Client: A tryptophan on a loop marks the site that my nanobody faces on a DUF1905 domain-containing protein.

Target: MAQKIIAKIRTKLQIGTGKGAWTYIVWDGVADAFGTRQPVKVRGKIDGQLFENSFLPVKDGTHLLGVNAKTRKAIKKEAGDEVSVEIYERI

Starting nanobody: QLQLVESGGGLVQAGGSMRLSCAASRNIEYMEVGWHRQAPGKQRELVAKILAELTAYADSVKGRFTISRDNTKNTVYLQMNSLKVEDTAVYYCAAQDFGLDSEYWGQGTQVTVSS

The two are predicted to dock like this:
Amino acid sequence: MAQKIIAKIRTKLQIGTGKGAWTYIVWDGVADAFGTRQPVKVRGKIDGQLFENSFLPVKDGTHLLGVNAKTRKAIKKEAGDEVSVEIYERI
Amino acid sequence: QLQLVESGGGLVQAGGSMRLSCAASRNIEYMEVGWHRQAPGKQRELVAKILAELTAYADSVKGRFTISRDNTKNTVYLQMNSLKVEDTAVYYCAAQDFGLDSEYWGQGTQVTVSS
Repeated sequence: MAQKIIAKIRTKLQIGTGKGAWTYIVWDGVADAFGTRQPVKVRGKIDGQLFENSFLPVKDGTHLLGVNAKTRKAIKKEAGDEVSVEIYERI
Repeated sequence: QLQLVESGGGLVQAGGSMRLSCAASRNIEYMEVGWHRQAPGKQRELVAKILAELTAYADSVKGRFTISRDNTKNTVYLQMNSLKVEDTAVYYCAAQDFGLDSEYWGQGTQVTVSS
């Protein structure tokens, strides 16, 4: 059975300010894709690497998706680099 | 609104282990939760934090301390291994709504590491 892709996102990895800042992507499509502005936990791939994490809402109505150090090492990318994200399912 | 209660502190010998608990009065699954510590005469410093699937640690505790969360118990833990005298401090749990200015603090729990 072919894997259904709910969303494809091409965007840059961003990093917050200060020490210990999180690395994340920003996406404004959560409400359209999932019908909610609340946190949404998803399964997908980022540059072909499997991940599970949550889109967390922020004040401007978009969502952030954190990308942990293990994933960044596996895809050999860091803040400023473009990544391709495929979302398969809400969990 | 949100109450945080730390427990698990006490006296421990250098080289020992201790686990701190931060029990929350409501669900904290999507909040940034962190452990901070303040030694006598020093500024409060971040030790470890967790946000969803992400964790981060101060350099001084990497490899020795582990932060974790049990959402069914609304509790965040700090497992402290290979304790050193310099880890002696009052440890505070703090929680913040991600993207908001609200910040909540517990009362703290004393950790004393003897040589």

Consultant: That is the target's Trp22, met by the binder's Glu32 and much of CDR2. Numbering is sequential along each chain, with no antibody scheme. Every structure here is predicted, and every binding outcome is inferred from those structures rather than measured.

Client: The binder's Tyr30, in CDR1, rests against target Pro39 and Leu56. Could Y30H boost binding?

Consultant: Yes, a boost is predicted, so this mutant becomes the template, the best design so far. Histidine only grazes those residues, while binder Phe98 trades its hydrophobic contacts for a backbone hydrogen bond with target Lys59. The benefit may come from that rearrangement.

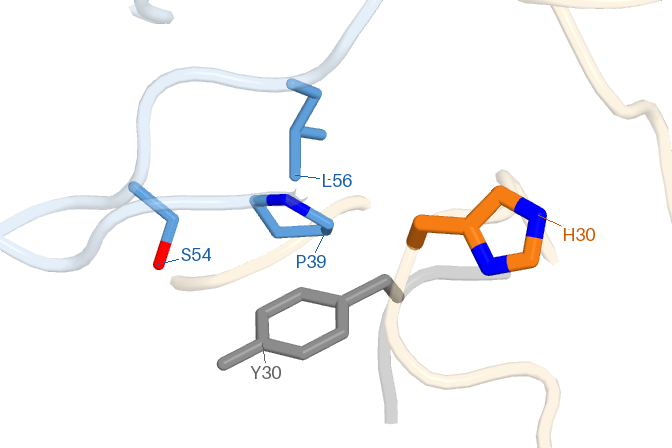
Y30H, with the old side chain gray, the new one orange, and target Pro39, Ser54 and Leu56 blue. Throughout, dashed lines are the polar contacts of just the one model drawn; some don't hold up in repeat predictions, and the text doesn't count them.

Client: In CDR3, Gly99 makes a backbone hydrogen bond with target Pro57. Does G99S strengthen, weaken or preserve binding?

Consultant: Strengthens, by this prediction, and it joins the template. Serine keeps the bond and also nestles against Pro57. Replacing flexible glycine may steady the loop too.

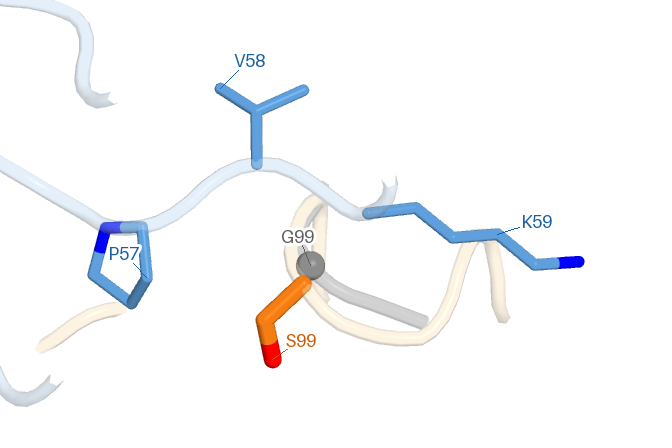
G99S beside target Pro57, Val58 and Lys59.

Client: Ala56 in CDR2 touches target Trp22. Compared with the template, does the A56Y mutant bind better?

Consultant: Yes, predicted binding improves, and tyrosine is kept. It covers target Gly20 as well as Trp22, and framework Leu46 now meets target Lys19. A broad ring probably fills space along this loop that alanine leaves empty.

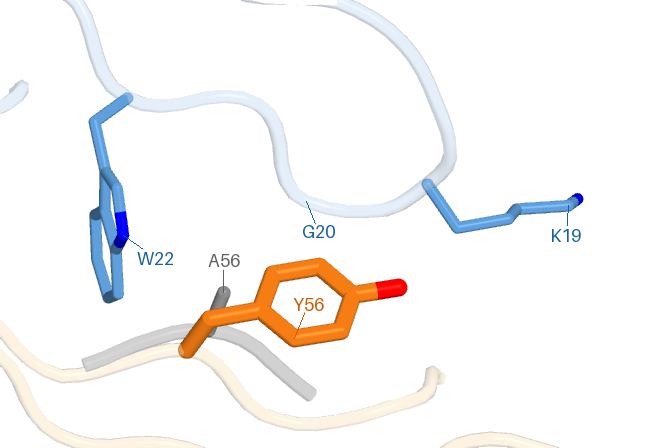
A56Y beside target Lys19, Gly20 and Trp22.

Client: Also in CDR2, Ala52 touches target Leu56, and Leu54 touches target Trp22, Gly66 and Asn68. Do A52L and L54E together weaken or strengthen the grip?

Consultant: They strengthen the modelled grip, and both enter the template. Leu52 lies against target Leu56, while Glu54 keeps Trp22 and Asn68. Binder Glu53 loses its salt bridge to target Lys41 and its contacts with target Asn53. A larger hydrophobic surface at 52 may compensate, but neither replacement can be credited alone.

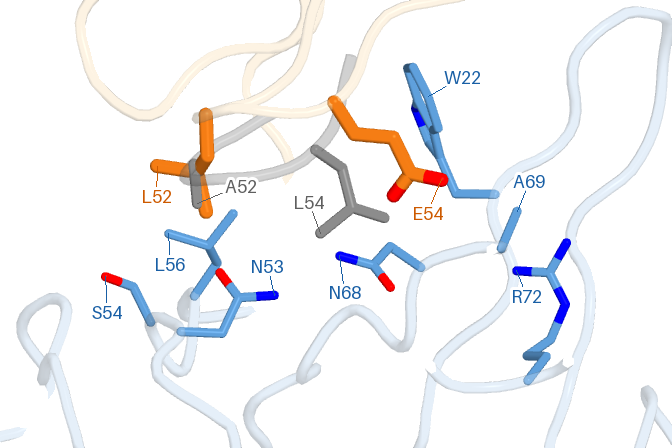
A52L and L54E among target Trp22, Asn53, Ser54, Leu56, Asn68, Ala69 and Arg72.

Client: Leu51 in CDR2 contacts both Trp22 and Leu56 of the target. Could L51K boost binding?

Consultant: No, it is predicted to reduce binding sharply, so leucine stays. The mutant cannot be placed reliably on the target. Burying a charge between two hydrophobic side chains is the likely problem.

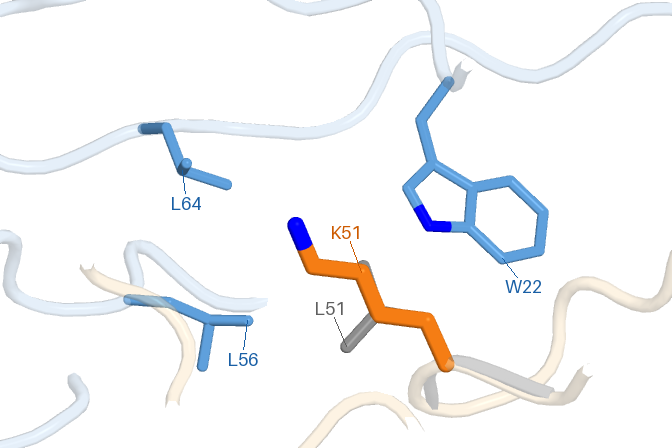
L51K laid onto the template's pose, with target Trp22, Leu56 and Leu64.

Client: The binder's His30 now sits against target Pro39 and Leu56. What is your best estimate for H30Y?

Consultant: Binding is preserved, by this prediction, and the template keeps histidine. Tyrosine touches the same pair, so histidine's earlier advantage seems to depend on the surrounding sequence.

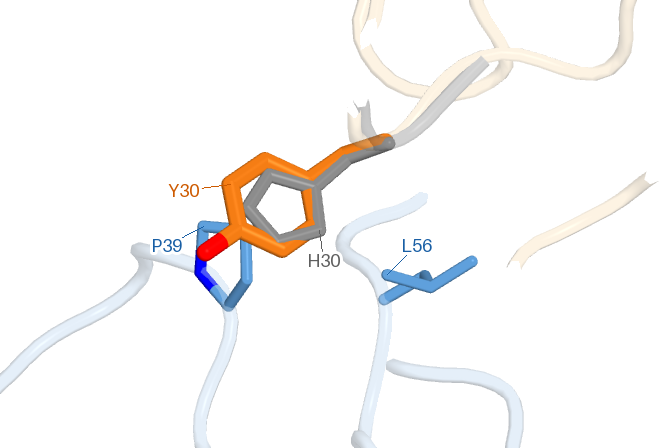
H30Y beside target Pro39 and Leu56.

Client: The binder's Leu52 leans on target Leu56. Does the L52G mutant improve on the template?

Consultant: No, predicted binding declines steeply. Glycine only skims target Asn53 and Leu56, and binder His30, Tyr56 and Phe98 slip off target Leu56, Lys19 and Leu64, respectively. Binder Glu53 regains its salt bridge, which evidently falls short of compensating. Lost hydrophobic bulk and a looser loop are plausible causes.

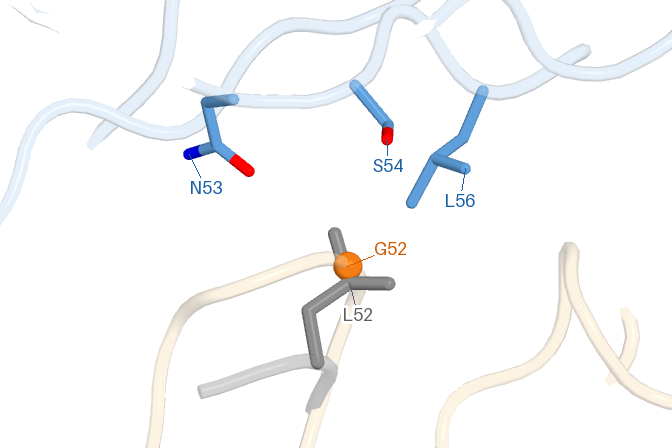
L52G beside target Asn53, Ser54 and Leu56.

Client: Binder His30 touches target Pro39 and Leu56, while Lys49 in CDR2 lies against target Gly20 and Trp22, hydrogen bonding to the glycine's backbone. Do H30I and K49L together weaken or strengthen the grip?

Consultant: They greatly weaken the expected grip, and no trustworthy bound arrangement emerges. Leucine's side chain cannot make lysine's hydrogen bond, which makes K49L a suspect, but H30I may share the blame.

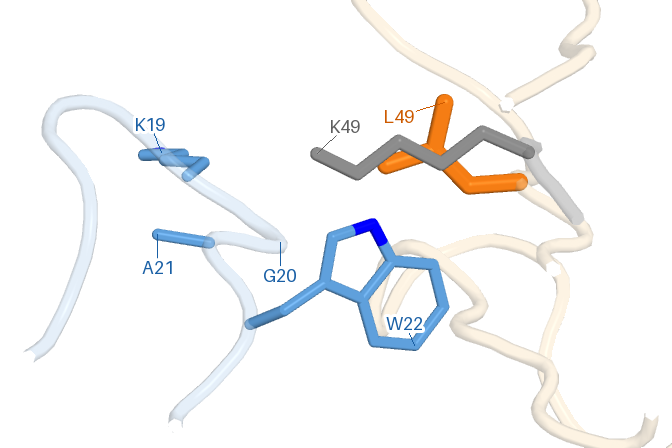
K49L beside target Lys19, Gly20, Ala21 and Trp22.

Client: Back at binder Leu51, against target Trp22 and Leu56, could L51F boost binding?

Consultant: No, a large reduction is predicted. Phenylalanine keeps both partners and reaches target Leu64, which binder Phe98 lets go, while binder Glu54 gains a hydrogen bond to the backbone of target Ala69. The contacts alone don't explain such a drop, though the ring may crowd a space that suits leucine.

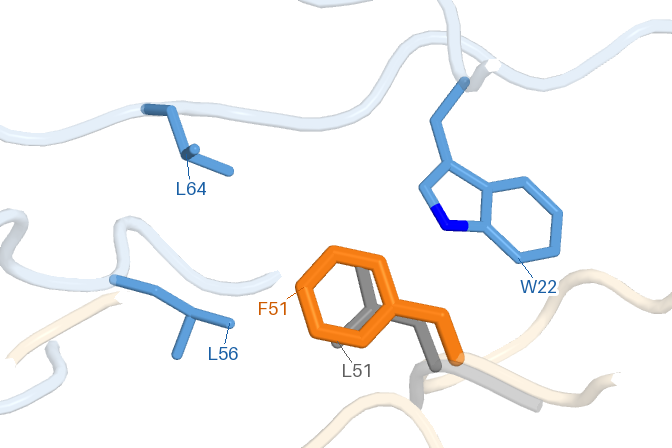
L51F beside target Trp22, Leu56 and Leu64.

Client: The binder's Tyr56 spans target Lys19, Gly20 and Trp22. Would you estimate that Y56H strengthens, weakens or preserves binding?

Consultant: Preserves it, as modelled, and tyrosine stays. Histidine gives up Lys19 but holds Gly20 and Trp22, suggesting that a smaller aromatic ring is enough.

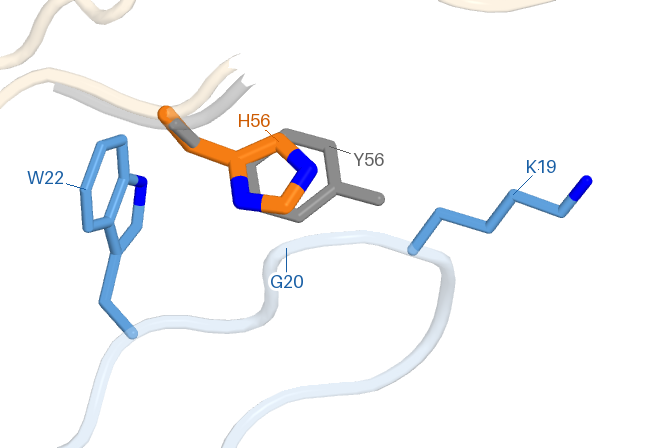
Y56H beside target Lys19, Gly20 and Trp22.

Client: Leu100 in CDR3 just brushes target Lys59. Does the L100K mutant bind better than the template?

Consultant: No, predicted binding is on a par, so it is not adopted. Lysine makes equally faint contact, probably leaving its charge free to point into solvent.

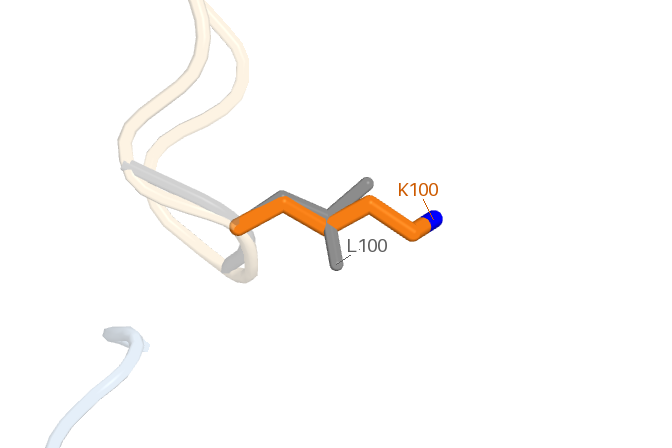
L100K, with no target residue near enough to draw.

Client: Binder Ser99 rests on target Pro57, their backbones hydrogen bonded. Does S99A weaken or strengthen the grip?

Consultant: Neither, the computed grip is essentially unchanged, and serine remains. Alanine keeps both interactions, so the advantage over glycine probably comes from having a small side chain, with the hydroxyl dispensable.

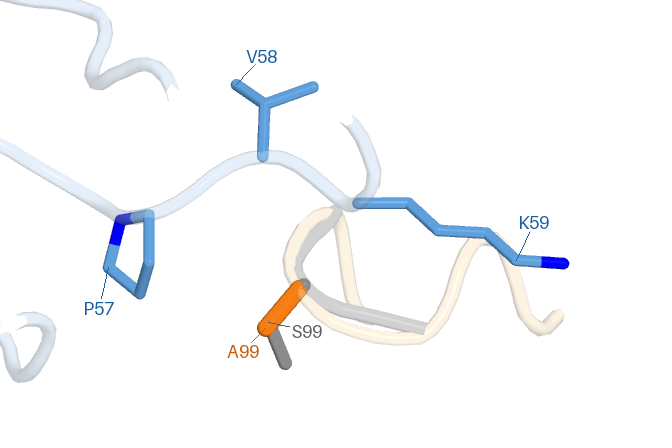
S99A beside target Pro57, Val58 and Lys59.

Client: Thr55 in CDR2 hardly reaches target Trp22. Could T55Q boost binding?

Consultant: No, binding is expected to stay level, and threonine is retained. Glutamine also only grazes Trp22, so this side chain seems peripheral.

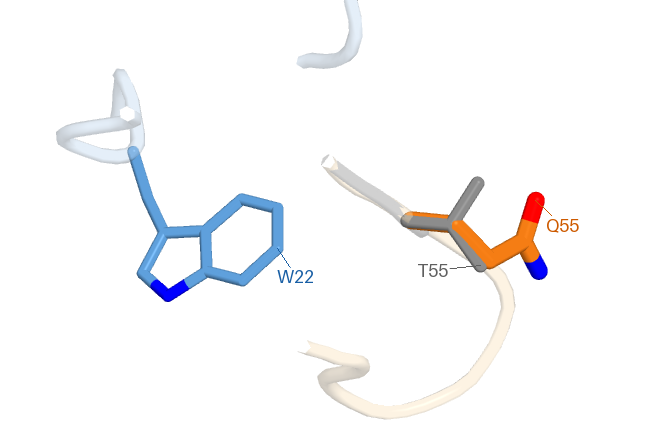
T55Q beside target Trp22.

Client: What is your estimate for Y56W, replacing the binder's tyrosine against target Lys19, Gly20 and Trp22?

Consultant: It preserves binding, by this prediction, leaving the template as it is. Tryptophan meets the same residues, so its extra area apparently adds little.

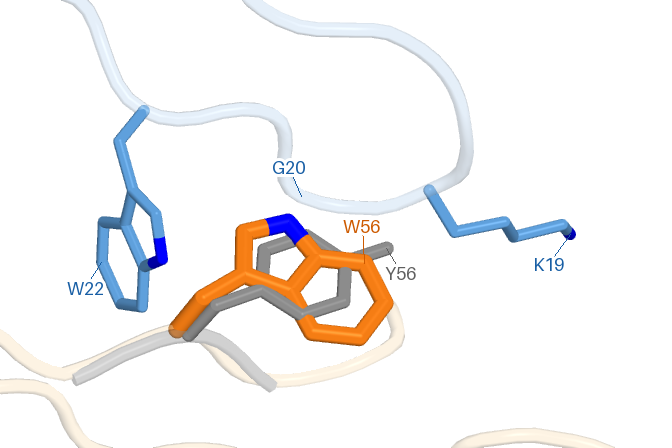
Y56W beside target Lys19, Gly20 and Trp22.

Client: Y56L replaces that same ring along target Lys19, Gly20 and Trp22. Does this mutant improve on the template?

Consultant: No, modelled binding declines. Leucine retains Gly20 and Trp22 and loses Lys19. Histidine loses that contact without penalty, so the likelier cause is shape, with a branched side chain fitting this loop less well than a flat ring.

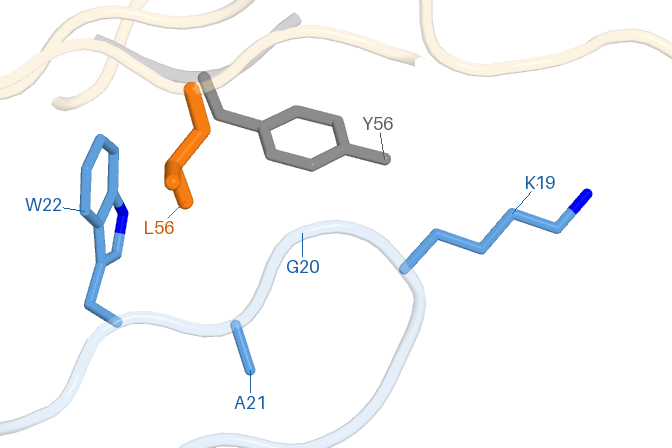
Y56L beside target Lys19, Gly20, Ala21 and Trp22.

Client: Binder Leu52 meets target Leu56, and binder Tyr56 lines the target's Trp22 loop. Do L52F and Y56S together weaken or strengthen the grip?

Consultant: They weaken the predicted grip severely. Phenylalanine touches target Ser54 and Leu56, but serine keeps only Trp22, and binder Leu46 parts from target Lys19. Binder His30 and Phe98 shift their contacts too. Losing the ring at 56 plausibly hurts, though its effect cannot be separated from added bulk at 52.

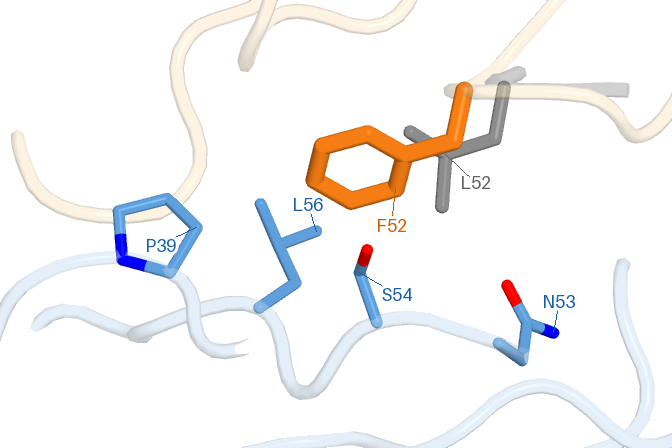
L52F beside target Pro39, Asn53, Ser54 and Leu56.

Client: With binder Tyr56 on that loop and CDR3's Asp101 against target Lys59, could Y56R plus D101Y boost binding?

Consultant: No, the pair is expected to reduce it. Arginine touches target Gly20 and Trp22 and hydrogen bonds to the glycine's backbone, but comes close to target Arg72. Tyr101 contacts target Val58 and Lys59. Repulsion between the arginines, the missing ring at 56, or removing a negative charge near Lys59 could each contribute.

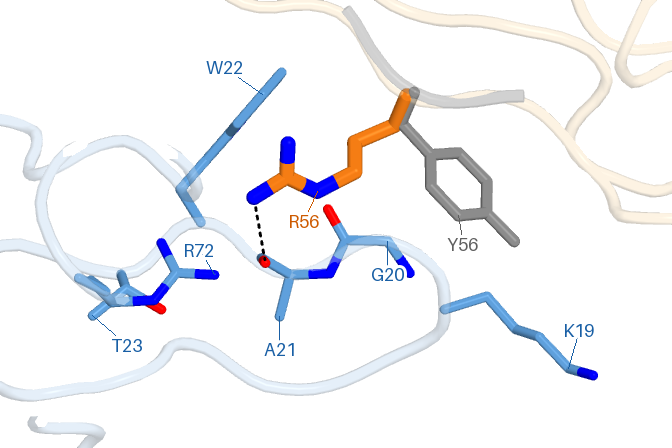
Y56R among target Lys19, Gly20, Trp22 and Arg72.

Client: Which design ranks highest overall?

Consultant: The template carrying Y30H, A52L, L54E, A56Y and G99S. It is predicted to bind far better than the starting nanobody, with a confidently modelled interface.

Its sequence: QLQLVESGGGLVQAGGSMRLSCAASRNIEHMEVGWHRQAPGKQRELVAKILLEETYYADSVKGRFTISRDNTKNTVYLQMNSLKVEDTAVYYCAAQDFSLDSEYWGQGTQVTVSS

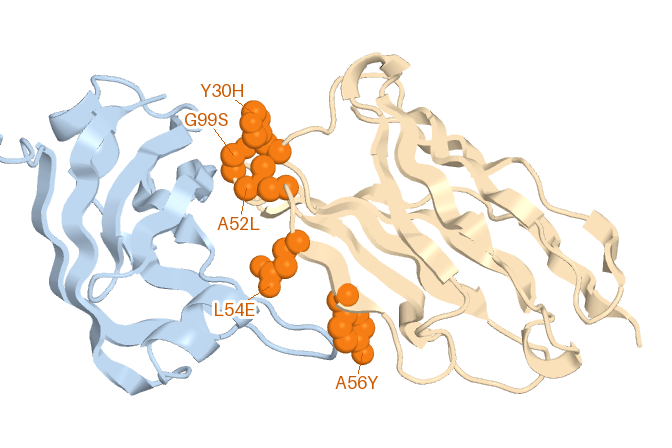
The whole final complex, with the target pale blue, the binder pale orange, and side chains that differ from the start as orange spheres.

Client: So what does this target want from a binder?

Consultant: The predictions favor a close fit around the target's Trp22 and Leu56, supplied mainly by CDR2. That means leucine at binder position 51 to bridge them, a leucine-sized hydrophobic side chain at 52, and an aromatic ring at 56, whether tyrosine, histidine or tryptophan. The best design also keeps hydrogen bonds from binder Glu32 to target Trp22 and from binder Lys49 to target Gly20, with binder Glu54 beside target Asn68, though no mutant isolates their contributions.

In CDR3, they favor backbone hydrogen bonds from positions 98 and 99 to target Lys59 and Pro57, with serine or alanine at 99. Binder position 30 takes histidine or tyrosine in the final setting, and 55 and 100 appear tolerant. They argue against a positive charge or a bulky ring at 51, glycine at 52 or 99, and alanine or leucine at 56. More tentatively, they also argue against replacing binder Lys49 or bringing a positive charge near target Arg72.